Mutating an antibody Fv against ParE

The surface covered by this antibody Fv consisted of two helices and a neighboring strand of ParE, a plasmid stabilization protein from Methylobacteriaceae. It mixed exposed leucines with acidic, basic and other polar side chains. All structures here were modeled, and every effect on binding is an estimate that no experiment has checked.

ParE: MRLRLTRPAASQLDKVLAYLDRRNPQGARKVQQRLGAAMDLLLHHPFAGSRTARPGIRRLMARPYPYAITYQVAANEIVILGIRHTARRPQP

Starting Fv: VH: QVQLVQSGAEVKKPGASVKVSCKAFGYTFTEHYIHWVRQAPGQGLEWVGWINPEDGNTNYAQKFQGRVTMTRDTSISTAYMELSRLRSDDTAVYYCARRGGLLITFDIWGQGTMVTVSS VL: DIQMTQSPSSVSASVGDRVTIACRASESISVWLNWYQQRPGKAPQLLIYAADILHSGVPSRFSGSGSGTDFTLTINSLQPEDFATYYCQQSSLSPSTFGGGTKLEIK

Computed backbone of the complex, before any changes:
Amino acid sequence: MRLRLTRPAASQLDKVLAYLDRRNPQGARKVQQRLGAAMDLLLHHPFAGSRTARPGIRRLMARPYPYAITYQVAANEIVILGIRHTARRPQP
Amino acid sequence: QVQLVQSGAEVKKPGASVKVSCKAFGYTFTEHYIHWVRQAPGQGLEWVGWINPEDGNTNYAQKFQGRVTMTRDTSISTAYMELSRLRSDDTAVYYCARRGGLLITFDIWGQGTMVTVSS
Amino acid sequence: DIQMTQSPSSVSASVGDRVTIACRASESISVWLNWYQQRPGKAPQLLIYAADILHSGVPSRFSGSGSGTDFTLTINSLQPEDFATYYCQQSSLSPSTFGGGTKLEIK
């Protein structure tokens, strides 16, 4: 089982990390590492993410960070389709 | 066009210091980290560190901690790397490279600056 | 630090051949692997990022694959301009580290 990013997913990831890096470089590295660990989890547990309304497409949260990974499981690979910020409500 | 232009070759004696410059053209200098990578003759690539030109923050490989200083002058879009207490195994080509994105790709490289340390 | 091991250290091949170069990380780096080409006397140039995405302007005869610890660069139908040294680079953990390089020589 191998894992790859689509070109749109890599672009989304780059934009997310560039935004964070301008504000908090250490935090940006931690988010990158958490996303990598989440993707490694998918290699061992392809169905760990929740099903979405789109058939064959799943979504995994990169907790504690507000990012979600959308992906699909193919015959011998996991394809990362997107990496997006999740909506957040203000916390007291 | 987008390019990085480095200062010329240097010959130094052991114990001296060298300061290499890297001038950016064709893009907004403060929007991309500058990394420094060296290559000893006939050897592979070795990461030295990075500088964020926007705020001047740096991060150095442990091997160079205490001997390297990276600075920049945003008014002339130029980054600098200074390596002190030179020894013969510091002989290398020193490259500056622009970080193209936070996948930490080096999409634009300077032409390299040969630093020779000999007694 | 993450150690990157490339194999082979050198390879001789003919124009038109398929060549595969391997890169292994000492621990998982997910897909945070890049490939560079360095022609003699020149600075390295980015070929591939995120394990298998071709950088702009890179010919389609180049491809990458892998995730986790094991990665490959493949050159399909080798051309004379492809003789160079190839480096992998992990960008998962600081410090970012390079493989030792693979020198591709044309027979």

The prefixes H: and L: mark the binder's heavy and light chains, each numbered sequentially, and residues without a prefix belong to ParE. At the start, the heavy chain lay along the first helix from Leu13 to Asp21, where H:Arg99 formed a salt bridge. The light chain covered the stretch from Leu3 to Arg7, reached Leu13, and met the second helix from Gln32 to Asp40. Each candidate was made from, and compared with, the best design so far, called the incumbent.

Candidate 1. L:I53W enlarged a CDR-L2 isoleucine that rested against Arg7. The mutant was predicted to bind far more weakly and was dropped. It could not be placed reliably on the target, so its contacts are unknown, but the indole may have been too bulky for the space beside Arg7.

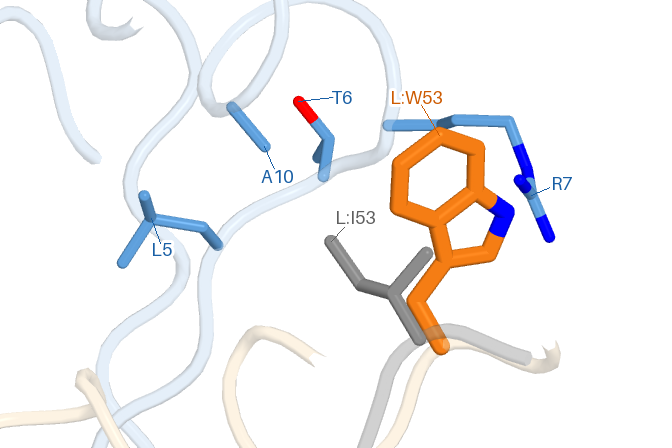
L:I53W is overlaid on the incumbent's pose near Leu5, Arg7 and Ala10, with the old side chain gray, the new one orange and target residues blue. Only one of the repeated predictions is pictured each time, with dashes for its possible hydrogen bonds; some don't hold up in repeat predictions, and the text doesn't count them.

Candidate 2. H:Y33M replaced a CDR-H1 tyrosine that leaned on Asp21. Predicted binding was about the same, and the incumbent stayed. Methionine only grazed Asp21, which suggests that the ring's packing had contributed little.

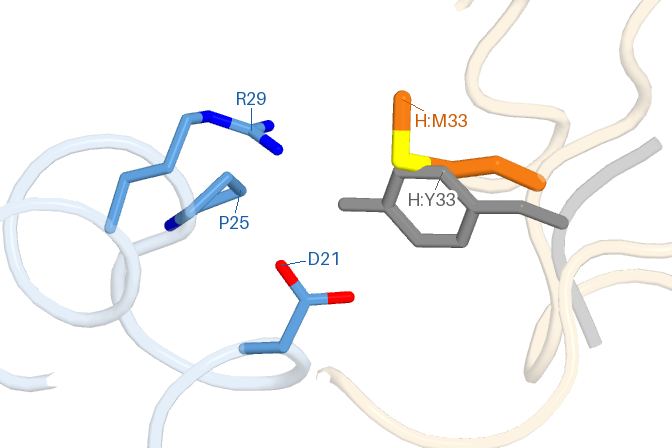
H:Y33M is shown with Asp21, Pro25 and Arg29.

Candidate 3. H:G101A added a methyl group to a CDR-H3 glycine in faint contact with Asp14. This left predicted binding essentially unchanged and was not kept. Alanine brushed Asp14 and Ala18, apparently fitting without burying much surface.

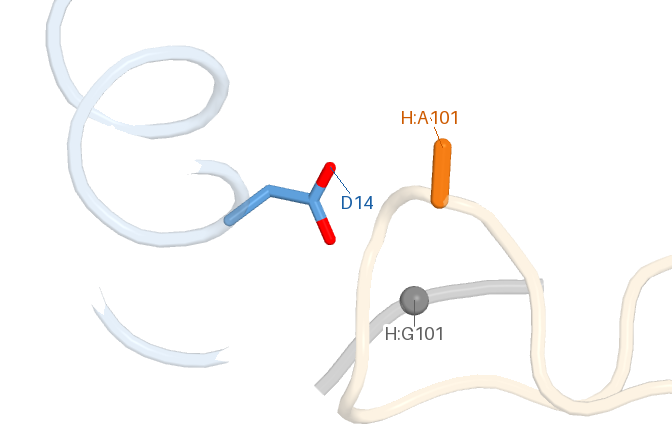
H:G101A is shown beside Asp14.

Candidate 4. H:L102D put an acid in place of a CDR-H3 leucine that lay against Leu17, Ala18 and Asp21 and made a backbone hydrogen bond to Asp14. Much weaker binding was predicted, and the mutation was discarded. No dependable pose emerged. A carboxylate here would probably give up nonpolar packing while facing repulsion from Asp14 and Asp21.

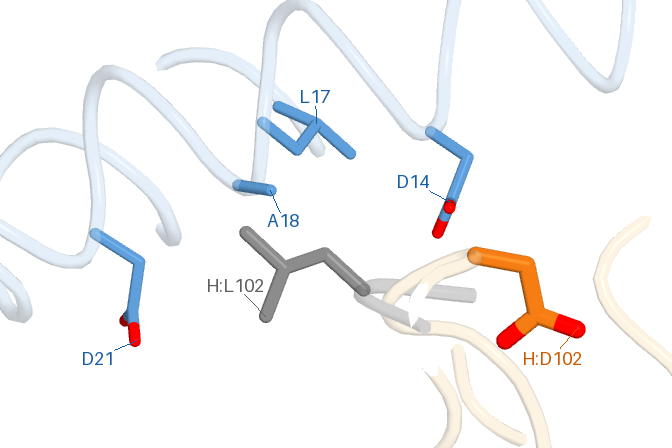
H:L102D is overlaid on the incumbent's pose beside Asp14, Leu17, Ala18 and Asp21.

Candidate 5. L:W32F shrank a CDR-L1 aromatic residue that touched Leu13 on one helix and Gln32 and Gly36 on the other. This candidate was predicted to bind far more tightly and became the incumbent. Phenylalanine kept Leu13 and Gln32 and exchanged Gly36 for Met39. The smaller, wholly nonpolar ring probably sat more comfortably between the helices.

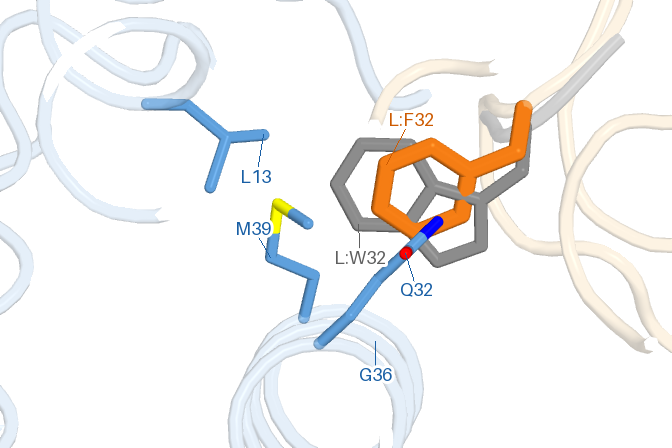
L:W32F is shown among Leu13, Gln32, Gly36 and Met39.

Candidate 6. L:F32Y added a hydroxyl to that ring, which contacted Leu13, Gln32 and Met39. Predicted binding weakened sharply, so phenylalanine remained. Tyrosine hydrogen-bonded to the Gln32 backbone and lay against Gln32 and Gly36, but lost Leu13 and Met39. Burying a hydroxyl is costly unless it finds a partner, and satisfying this one may have drawn the ring out of its nonpolar seat.

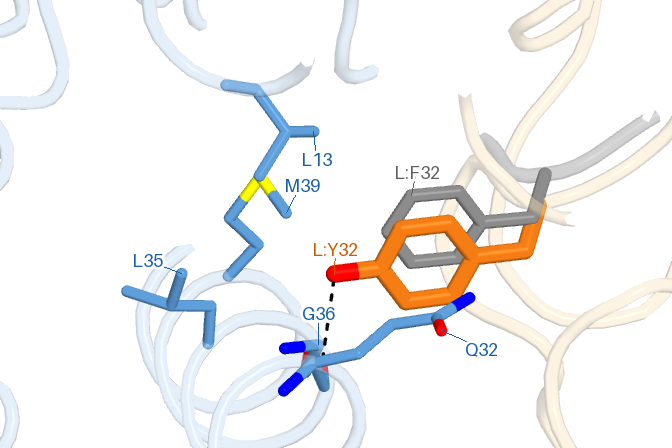
L:F32Y is shown with Leu13, Gln32, Leu35, Gly36 and Met39.

Candidate 7. H:L102Y returned to the leucine that covered Leu17, Ala18 and Asp21. The prediction was for much tighter binding, making this the new incumbent. Tyrosine preserved those contacts and the backbone bond to Asp14, and also reached Arg29 and Gln32 with both packing and hydrogen bonds. Elsewhere, H:Leu103 gained contact with Asp14, and L:Ser91 and L:Ser92 gained backbone hydrogen bonds to Arg29 and Gln33, respectively, while L:Val31 lost Leu3 and L:Phe32 lost Met39. Spanning both helices with one side chain plausibly explains the gain.

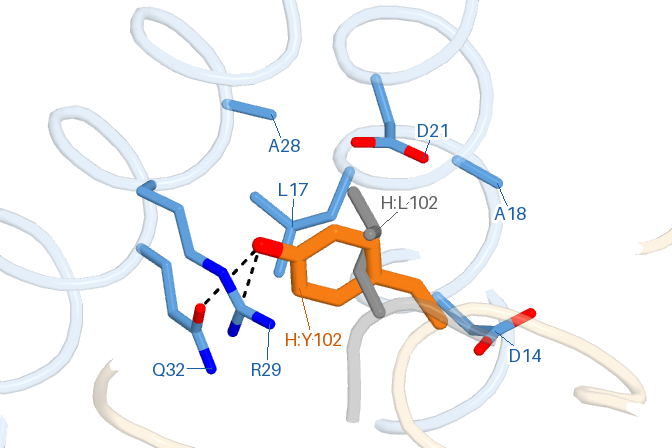
H:L102Y is shown with Asp14, Leu17, Ala18, Asp21, Arg29 and Gln32.

Candidate 8. H:Y33R, L:D52S and L:S91T came together. In the incumbent, H:Tyr33 only skimmed Asp21 and Pro25, L:Asp52 in CDR-L2 skimmed Arg4 and Leu5, and L:Ser91 in CDR-L3 made backbone hydrogen bonds to Arg29 and Gln32. The combination was predicted to bind more tightly, and all three mutations were carried forward. Arginine formed a salt bridge with Asp21, serine remained peripheral, and threonine kept only the bond to Gln32. H:Tyr102 lost its packing against Arg29, as did H:Leu103 against Ala10. The salt bridge is a tempting explanation, but the effects of the three mutations were not separated.

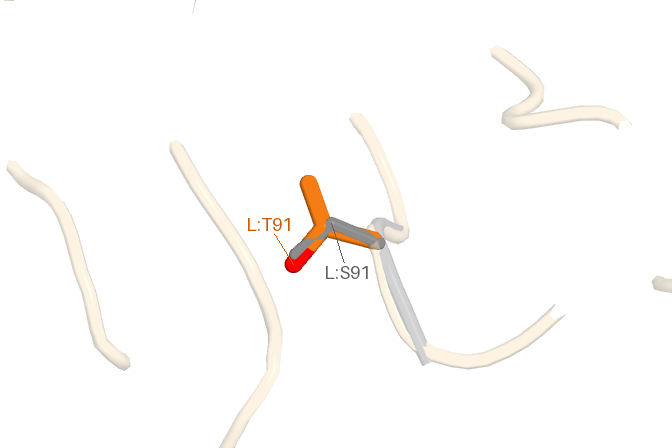
L:S91T is shown with no target residue near enough to be drawn.

Candidate 9. L:S30Y enlarged a CDR-L1 serine that sat against Gly36. Binding was predicted to be much the same, and the serine stayed. Tyrosine spread over Gln33, Gly36, Ala37 and Asp40, and other contacts appeared, including a salt bridge from H:Glu54 to Arg22. However, L:Ser28 lost its hydrogen bond to Asp40, so gains and losses may have canceled.

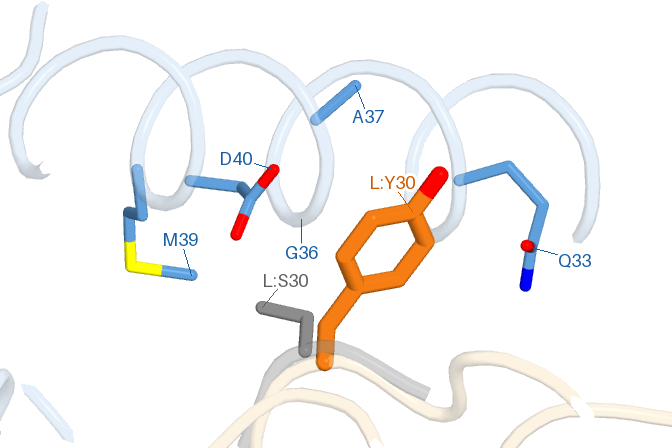
L:S30Y is shown with Gln33, Gly36, Ala37, Met39 and Asp40.

Candidate 10. H:R33E, L:F32S and L:T91I altered, respectively, the arginine paired with Asp21, the ring on Leu13 and Gln32, and the threonine whose backbone bonded to Gln32. This mutant was predicted to bind far more weakly and was set aside. Glutamate placed a negative charge near Asp21, serine hydrogen-bonded to Gln32 but lacked the ring's packing, and isoleucine scarcely reached Gln32. The H:Arg99 salt bridge and the bonds from L:Ser92 to Gln33 also disappeared. Repulsion and lost packing are both likely causes, in unknown proportions.

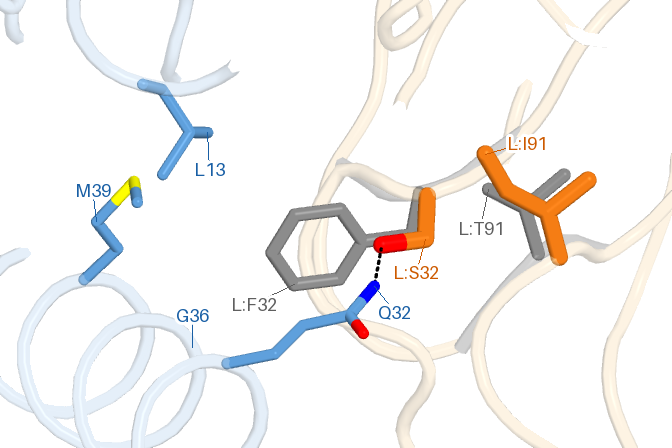
L:F32S and L:T91I are shown with Leu13, Gln32, Gly36 and Met39.

Candidate 11. L:L93G removed a CDR-L3 side chain that lay against Gln33. Predicted binding hardly moved, and the incumbent was retained. Glycine made only a glancing contact with Arg29, while H:Glu54 gained a salt bridge with Arg22. Either the leucine mattered little or the new pairing made up for it.

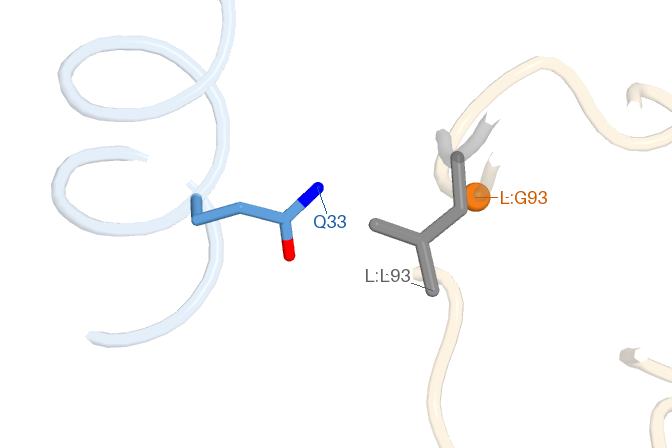
L:L93G is shown beside Gln33.

Candidate 12. L:F32L, L:S52D and L:L54E changed the ring on Leu13 and Gln32, the serine near Arg4 and Leu5, and a CDR-L2 leucine whose backbone bonded to Arg7. Together they gave far weaker predicted binding, and none was kept. L:Leu32 touched Gln32 but missed Leu13, whereas L:Asp52 and L:Glu54 kept their predecessors' contacts. Among other shifts, L:Thr91 lost its bond to Gln32 and L:Ser65 gained one to Arg2. Loss of Leu13 packing would fit the earlier results at L:32, although the two added acids may also have hurt.

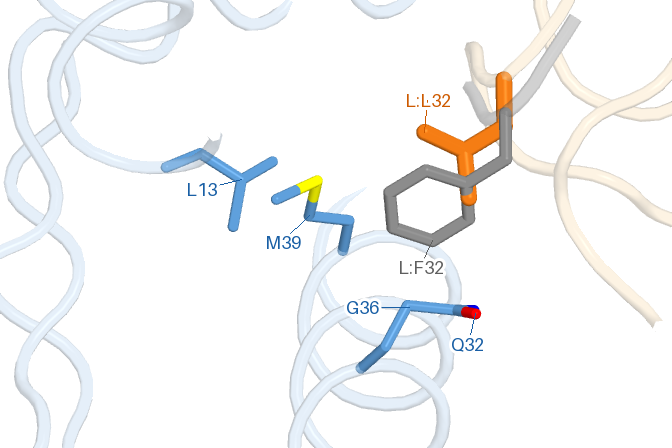
L:F32L is shown among Leu13, Gln32, Gly36 and Met39.

Candidate 13. L:I53V trimmed the isoleucine, which by then touched both Arg7 and Ala10. No appreciable change in binding was predicted, so isoleucine stayed. Valine held Arg7 but not Ala10, while L:Val31 picked up Met39 and L:Phe32 picked up Gly36. The site seemed to tolerate slight shrinkage much better than the bulk of tryptophan.

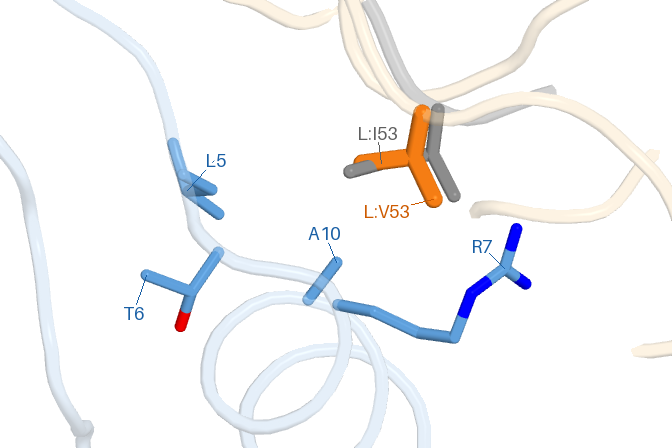
L:I53V is shown with Leu5, Thr6, Arg7 and Ala10.

Candidate 14. H:L103K, L:V31I and L:Y49E were combined. H:Leu103 in CDR-H3 had covered Leu13 and Asp14, with a backbone bond to the latter, L:Val31 in CDR-L1 had touched Leu5, and the framework residue L:Tyr49 had brushed Arg7 and Ala10. The candidate was predicted to bind more weakly and was not adopted. Lysine formed a salt bridge with Asp14 but left Leu13, isoleucine touched Leu5 and Met39, and glutamate found no lasting partner. L:Ser92 also lost its bonds to Gln33. The salt bridge may not have repaid the lost nonpolar packing, but no single mutation can be blamed.

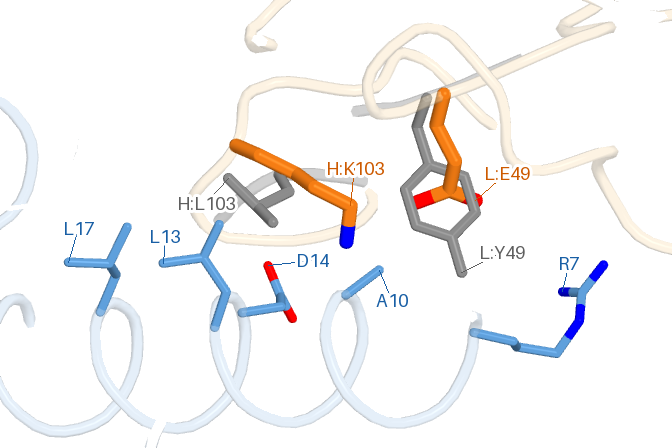
H:L103K and L:Y49E are shown with Arg7, Ala10, Leu13, Asp14 and Leu17.

Candidate 15. H:R33Q neutralized the arginine that formed a salt bridge with Asp21. The mutant was predicted to bind about as tightly as the incumbent, which was retained. Glutamine had no consistent contact with ParE. This argues against crediting that bridge alone for the gain in candidate 8, and perhaps H:Arg99 already met the needs of Asp21.

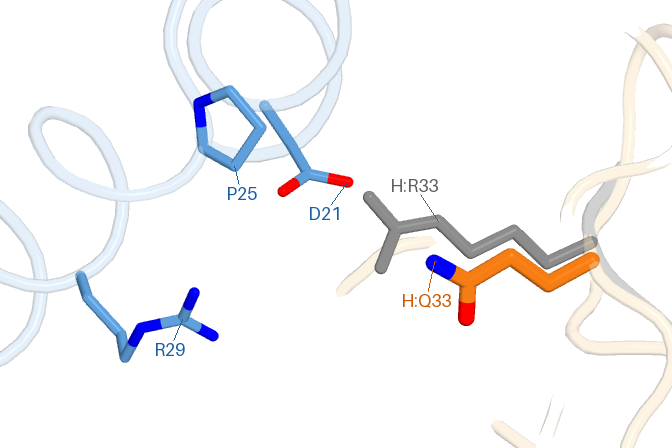
H:R33Q is shown with Asp21, Pro25 and Arg29.

Candidate 16. H:I104L moved the branch point of a CDR-H3 residue whose backbone hydrogen-bonded to Asp14. Predicted binding stayed level, and the mutation was not kept. Leucine was left in marginal contact with Asp14, so that bond seemed dispensable, possibly because the two preceding residues also engaged Asp14.

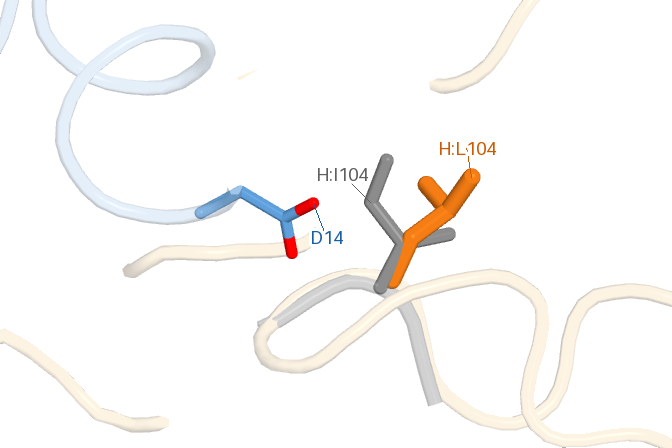
H:I104L is shown beside Asp14.

The best design overall was candidate 8, which carried H:Y33R, H:L102Y, L:W32F, L:D52S and L:S91T. Its interface was modeled with confidence, and it was predicted to bind far more tightly than the starting Fv.

Final Fv: VH: QVQLVQSGAEVKKPGASVKVSCKAFGYTFTEHRIHWVRQAPGQGLEWVGWINPEDGNTNYAQKFQGRVTMTRDTSISTAYMELSRLRSDDTAVYYCARRGGYLITFDIWGQGTMVTVSS VL: DIQMTQSPSSVSASVGDRVTIACRASESISVFLNWYQQRPGKAPQLLIYAASILHSGVPSRFSGSGSGTDFTLTINSLQPEDFATYYCQQTSLSPSTFGGGTKLEIK

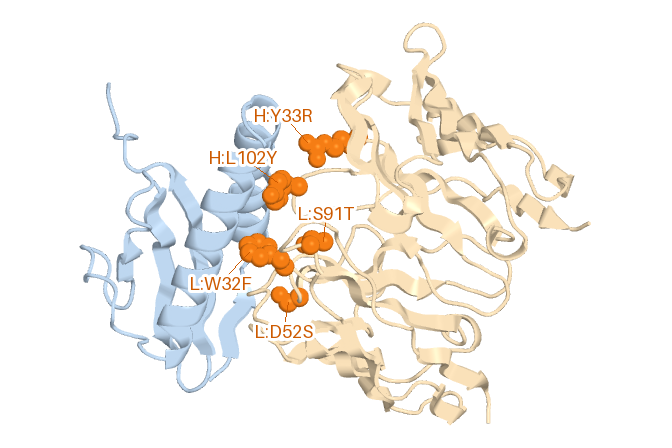
The whole final complex is shown with ParE pale blue, the Fv pale orange and the side chains that differ from the start as orange spheres.

For this surface, the predictions favored two aromatic side chains that each spanned the helices: phenylalanine at L:32, against Leu13 and Gln32, and tyrosine at H:102, lying over Leu17, Ala18 and Asp21 and hydrogen-bonding to Gln32. Around them, the favored design had a nonpolar H:Leu103 on Leu13, CDR-H3 backbone bonds to Asp14, H:Arg99 paired with Asp21, and CDR-L3 hydrogen bonds to Gln32 and Gln33, although most of these were never tested singly. A modest branched side chain suited L:53, while H:33, H:101, H:104, L:30 and L:93 tolerated the single mutations tried.

The predictions disfavored tryptophan at L:53, tryptophan or tyrosine at L:32, and an acid at H:102. With less certainty, because the mutations came in groups, they also disfavored a nonaromatic residue at L:32, an acid at H:33 and lysine at H:103. Overall, they favored keeping Leu13 and Leu17 covered by well-fitting side chains over trading that packing for another hydrogen bond or salt bridge.